# Fitting a nanobody to a DUF1871 protein, change by change

How do you grip a surface where exposed phenylalanines sit right beside glutamates and arginines? The rings favor burial, while the charges are costly to take out of water unless they get polar partners. That is the problem at this site on a DUF1871 domain-containing protein from Bacillaceae, and the binder here is a 119-residue nanobody.

Target sequence: MNPIAKTNLQLADILMGWDPFRIGAGQYDTEMADIIQAVHETDNLETLVRKIRAIFELSFEELLPREEIEPIASALLAVKENSSCDLPFQR

Starting nanobody: QVQLVESGGGLVQPGGSLRLSCAASGFSLSSYQTYWVRQAPGKGPEWLSHMSPSGTKIKYTDSVKGRFTISRDNAKNTLYLQMNSLKPDDTAVYYCVAFRNYYEILEYWGQGTQVTVSS

All structures and binding effects here are computed estimates that await experimental confirmation. Numbering runs sequentially along each chain and follows no antibody scheme.

In the starting model, the binder's CDR2 residues Ser52, Ser54 and Thr56 hydrogen-bond to target Glu61, while binder His50 lies against target Ile23 and Phe60. Gln33 in CDR1 and Asn101 in CDR3 hold target Glu62. Also in CDR3, Phe99 rests on target Phe21 and Arg22, and Glu107 forms a salt bridge with that arginine.

A script picks each round's changes and applies them to the incumbent, meaning the best design so far.

## Round 1: Q33H/F99A/N101F

Predicted binding after Q33H/F99A/N101F is greatly reduced. In the incumbent, binder Gln33 hydrogen-bonds to target Glu62 and the Phe60 backbone, binder Phe99 covers target Phe21, and binder Asn101 bonds to target Glu68. The variant trades both amides for rings and removes the ring at 99. It cannot be placed reliably on the target, so no single change can be blamed.

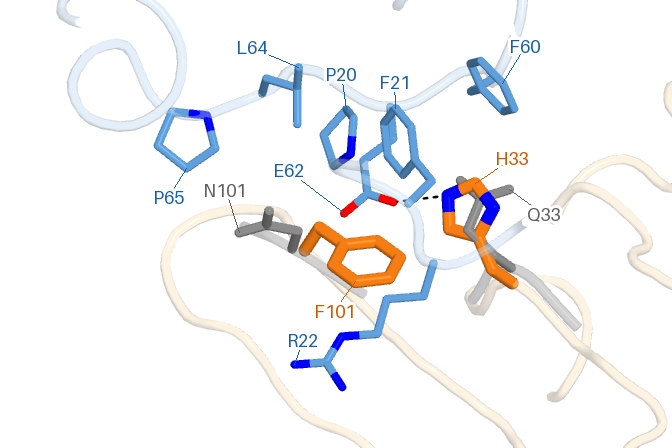
N101F and Q33H near target Phe21, Phe60 and Glu62, with old side chains in gray, new ones in orange and target residues in blue. Only one of the repeated predictions is pictured each time, with dashes for its possible hydrogen bonds; the text goes by what most predictions agree on, which may be fewer bonds.

## Round 2: H50Y/S54H/F99D

The H50Y/S54H/F99D variant shows much poorer computed binding. Larger rings replace binder His50, beside target Ile23 and Phe60, and binder Ser54, a hydroxyl partner for target Glu61. Binder Asp99 puts a charge where a ring meets target Phe21. Crowding or burial of that charge could hurt, but there is no dependable model of the complex to check.

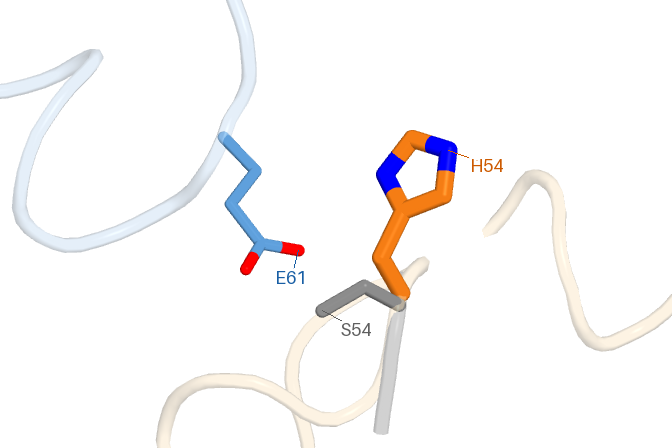
S54H beside target Glu61, with the variant laid onto the incumbent's pose.

## Round 3: P53L/F99Y

P53L/F99Y yields a binder predicted to grip the target far less firmly than the incumbent. Binder Pro53 only grazes target Phe60 and Glu61, although its rigidity may help shape CDR2. Binder Tyr99 adds a hydroxyl to the ring facing target Phe21 and Arg22. The new geometry is uncertain, leaving the cause open.

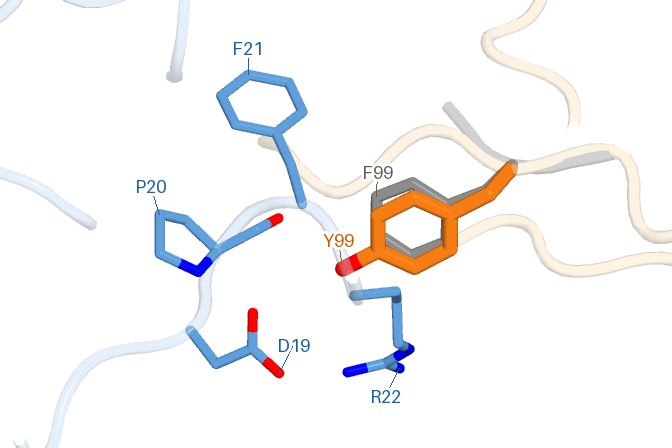
F99Y overlaid on the incumbent's pose, near target Pro20, Phe21 and Arg22.

## Round 4: S52N/S54D/F99Q

Given S52N/S54D/F99Q, the variant is expected to fall well short of the incumbent. Both binder serines hydrogen-bond to target Glu61, so an aspartate at 54 plausibly turns attraction into repulsion. Binder Gln99 also gives up the aromatic contact with target Phe21. No trustworthy placement emerges to confirm either effect.

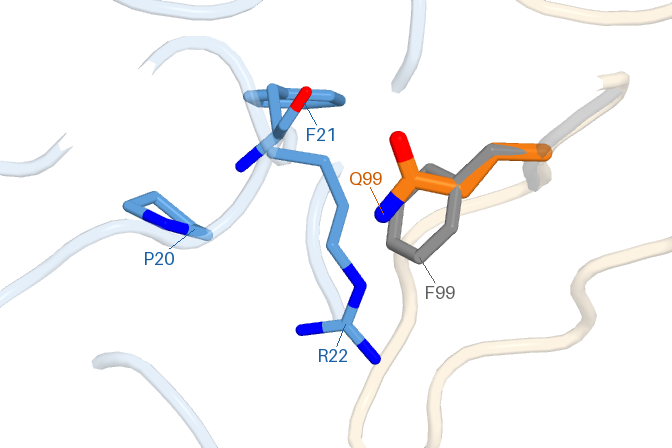
F99Q superimposed on the incumbent's pose, with target Pro20, Phe21 and Arg22.

## Round 5: P53R/R100E/Y103D

Relative to the incumbent, P53R/R100E/Y103D seems to disfavor complex formation in the prediction. The original contacts are all light: binder Pro53 brushes target Phe60 and Glu61, while binder Arg100 and Tyr103 skim target Glu62 and Pro65, respectively. A more negative CDR3 may suit this glutamate-rich stretch poorly, though the variant's position is unresolved.

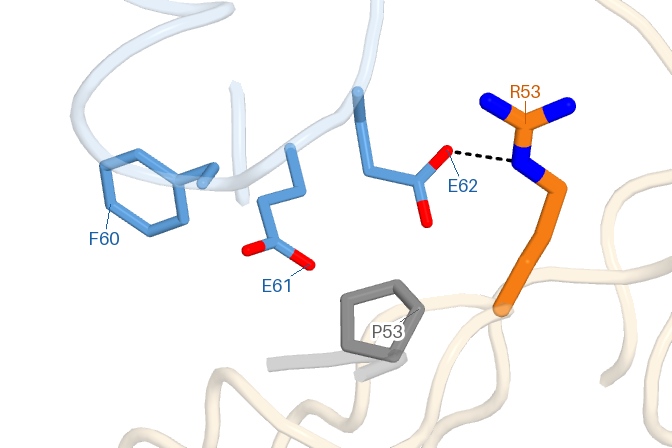
P53R next to target Phe60, Glu61 and Glu62.

## Round 6: Y35L/S54R

Modelled binding after Y35L/S54R is about unchanged, so the starting design stays. Binder Tyr35 in CDR1 hydrogen-bonds to the backbone of target Phe21, whereas leucine leans on target Ile23. Binder Arg54 keeps the backbone hydrogen bond to target Glu61 and replaces the hydroxyl's bond with a salt bridge.

Elsewhere, framework Trp47 gains contact with target Ile23 and Gln27, and binder Lys57 loses its bond to the backbone of target Leu58. Gains and losses appear to cancel.

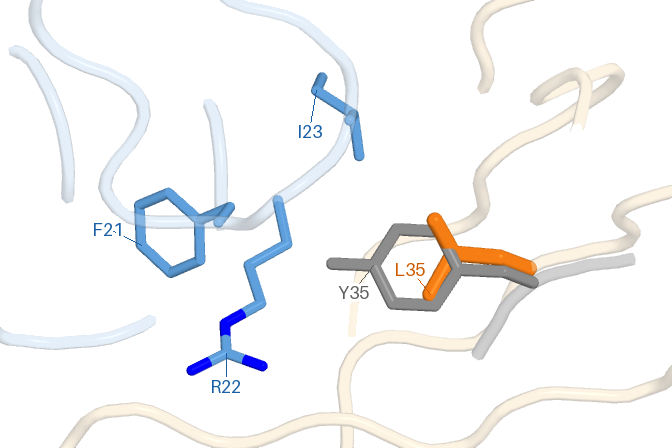
Y35L alongside target Phe21, Arg22 and Ile23.

## Round 7: Q33Y/S52N/P53K

The Q33Y/S52N/P53K variant shows far poorer predicted binding. All three side chains grow beside the target's Phe60 to Glu62 segment, where binder Gln33 and Ser52 supply hydrogen bonds. Such bonds depend on distance and angle, so extra bulk may spoil them, but the model settles on no clear arrangement.

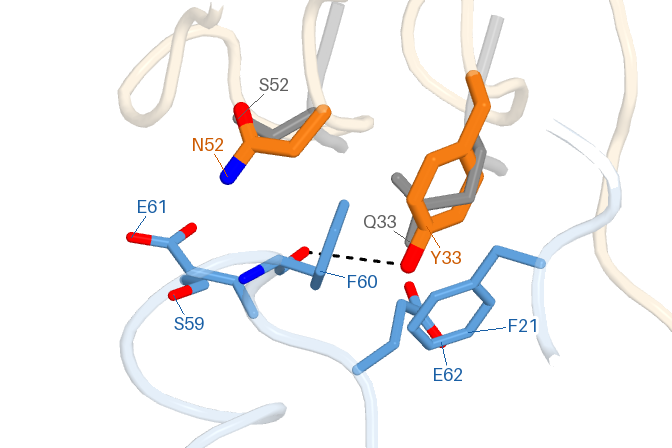
Q33Y and S52N with target Phe21, Phe60, Glu61 and Glu62.

## Round 8: F99A

F99A yields a binder computed to grip the target much more firmly, and it becomes the incumbent. Where the phenyl ring lies against target Phe21 and Arg22, alanine hardly reaches the arginine. Binder Gln33 loses contact with target Phe21, and binder Asn101 its bond to target Glu68. In exchange, CDR2 residues Pro53, Lys57 and Lys59 settle against target Glu61, Ser59 and Phe60, respectively.

My reading is that the ring, despite its contacts, keeps the rest of the binder from seating well. The same change is part of round 1, which suggests that its companions there mask the benefit.

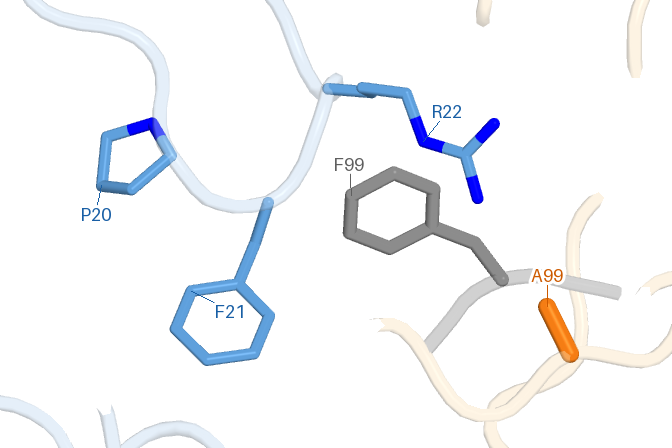
F99A facing target Pro20, Phe21 and Arg22.

## Round 9: S52R/P53R

With S52R/P53R, the variant is expected to fall far below the new incumbent. Binder Ser52 hydrogen-bonds to target Glu61, and binder Pro53 now sits against it. Arginines complement its charge on paper, but they may be too large for this close-fitting turn. The complex is too uncertain to show where they go.

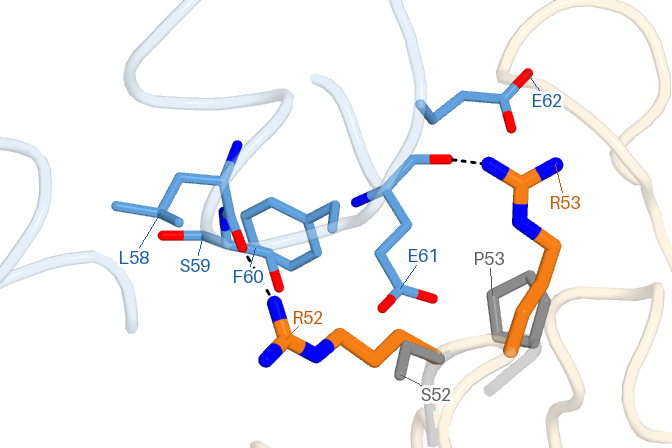
S52R and P53R along target Leu58 through Glu62.

## Round 10: N101S/Y102V

Against the incumbent, N101S/Y102V is predicted to strongly disfavor complex formation. With Ala99 in place, binder Asn101 touches target Phe21 and hydrogen-bonds to target Arg22. Binder Tyr102 bonds to the backbone of target Pro20 and spreads over a patch including Phe21, Leu64 and Pro65. Shortening both presumably sacrifices much of this, though no reliable binding mode is found.

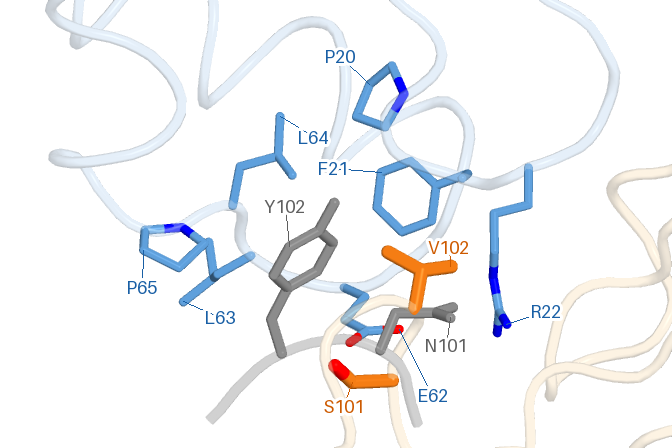
Y102V and N101S laid onto the incumbent's pose, near target Pro20, Phe21, Arg22 and Glu62.

## Round 11: Q33H/S52T/Y103E

Computed binding after Q33H/S52T/Y103E drops sharply. Binder His33 keeps a hydrogen bond to target Glu62 and touches target Phe21, but loses glutamine's bond to the Phe60 backbone. Binder Thr52 still holds target Glu61 and adds contact with target Phe60.

In the incumbent, binder Tyr103 hydrogen-bonds to target Arg53 and rests on target Leu63 and Pro65. Glutamate loses all that and lands near target Glu68. Charge repulsion and the lost bonds are reasonable suspects, though neither is isolated.

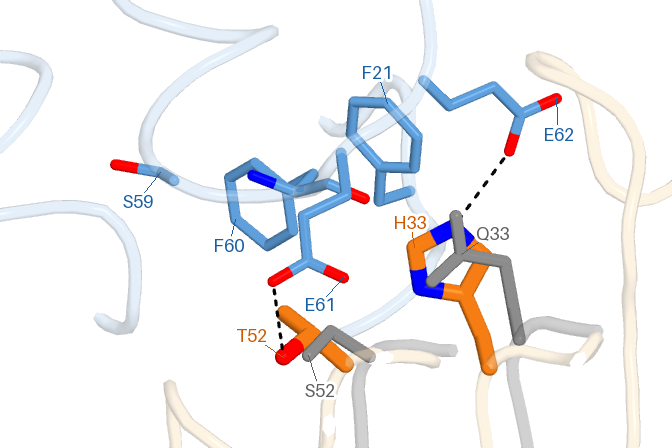
Q33H and S52T among target Phe21, Phe60, Glu61 and Glu62.

## Round 12: N101F/Y102G/I105K

The N101F/Y102G/I105K variant shows better predicted binding, and all three CDR3 changes carry forward. Binder Phe101 lies across target Phe21 and Arg22, both good partners for an aromatic ring. Binder Gly102 gives up the tyrosine's broad contacts, yet both positions keep their backbone hydrogen bonds to target Glu62. Binder Lys105 forms a salt bridge with target Glu68, where isoleucine has no lasting contact.

Binder Lys57 also pairs with target Glu61, and binder Tyr103 trades contact with target Leu63 for a bond to the Arg66 backbone. The new ring and charge pairs may offset the missing tyrosine in a way round 10 cannot, but the credit belongs to the set.

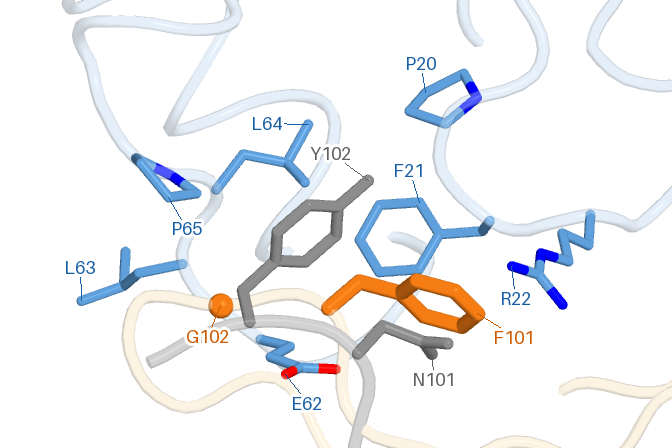
Y102G and N101F with target Phe21, Arg22, Glu62 and Pro65.

## Round 13: H50V

H50V yields a binder modelled to hold the target less firmly than the incumbent. Binder His50 spans target Ile23 and Phe60, while the shorter valine reaches only Ile23. Other CDR2 residues gain contacts, including Lys59 with target Phe60, but these apparently do not make up for the imidazole.

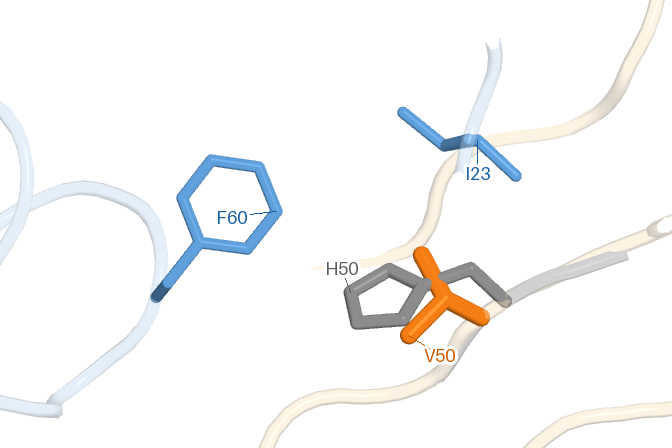
H50V beside target Ile23 and Phe60.

## Round 14: H50I/P53N

Given H50I/P53N, the variant is expected to trail the incumbent by a wide margin. Binder Ile50 reaches both target Ile23 and Phe60, and binder Asn53 adds hydrogen bonds to target Glu61, so the local contacts do not explain the result. Binder Lys57 does lose its links to target Leu58 and Glu61, and removing proline may loosen CDR2. Histidine's flat, polar ring may also matter beyond its reach.

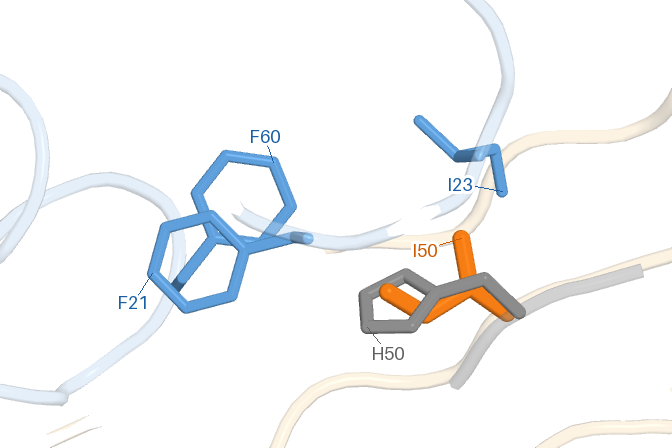
H50I near target Phe21, Ile23 and Phe60.

## Round 15: S28T/S52T

Relative to the incumbent, S28T/S52T is predicted to favor complex formation, and both changes are kept. Position 28 in CDR1 makes no persistent target contact as either residue. Binder Thr52 preserves serine's hydrogen bond to target Glu61 and, with its extra methyl group, also meets target Phe60. Binder Lys57 shifts from target Leu58 and Glu61 to Ser59.

S52T looks the likelier contributor, although it is not tested alone. Its presence here also suggests that the other changes drive the loss in round 11.

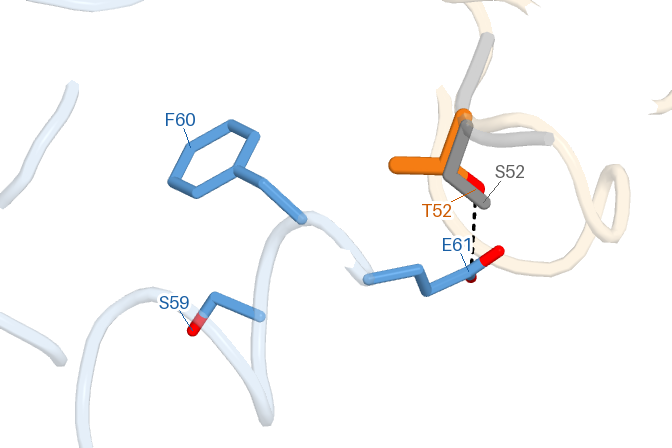
S52T with target Ser59, Phe60 and Glu61.

## Round 16: S31N

Predicted binding after S31N is essentially unchanged, and the incumbent stays. Neither serine nor asparagine at this CDR1 position engages the target consistently. Binder Tyr103 loses its hydrogen bond to target Arg53, with no evident net cost.

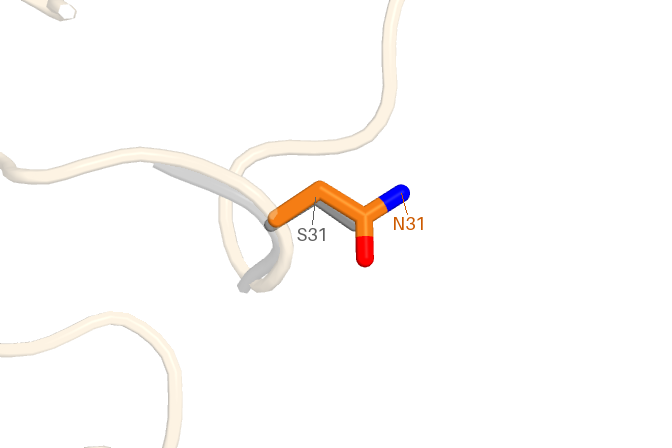
S31N, with no target residue close enough to be drawn.

## The resulting design: S28T/S52T/F99A/N101F/Y102G/I105K

The best design is the round 15 variant, which also carries the changes from rounds 8 and 12. Its interface is modelled with confidence, and its predicted binding is far better than that of the starting nanobody.

Final sequence: QVQLVESGGGLVQPGGSLRLSCAASGFTLSSYQTYWVRQAPGKGPEWLSHMTPSGTKIKYTDSVKGRFTISRDNAKNTLYLQMNSLKPDDTAVYYCVAARFGYEKLEYWGQGTQVTVSS

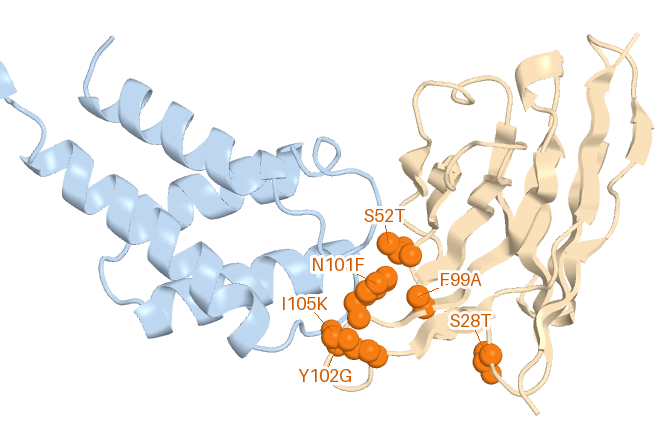
The whole final complex, with the target in pale blue, the binder in pale orange and side chains that differ from the start as orange spheres.

## What this target wants from a binder

Around target Phe60 and Glu61, the predictions favor a compact CDR2, with small hydroxyl donors at binder positions 52 and 54 and proline between them. Arginine at 54 is tolerated alongside Y35L, without net gain. The favored designs keep binder His50 across target Ile23 and Phe60, and binder Gln33 bonded to target Glu62 and the Phe60 backbone.

In CDR3, the clearest preference is for alanine over phenylalanine at 99. On that background, the models favor Phe101, Gly102 and Lys105 together: a ring for target Phe21 and Arg22, backbone bonds for target Glu62, and a positive charge for target Glu68. Binder Tyr103 covers target Pro65, while binder Tyr35, Trp47 and Glu107 surround target Arg22.

The predictions argue against valine at binder position 50. Less certainly, since these changes come in groups, they also disfavor rings at 33, bulky residues at 52, replacing Pro53, and new acidic side chains facing the target's glutamates.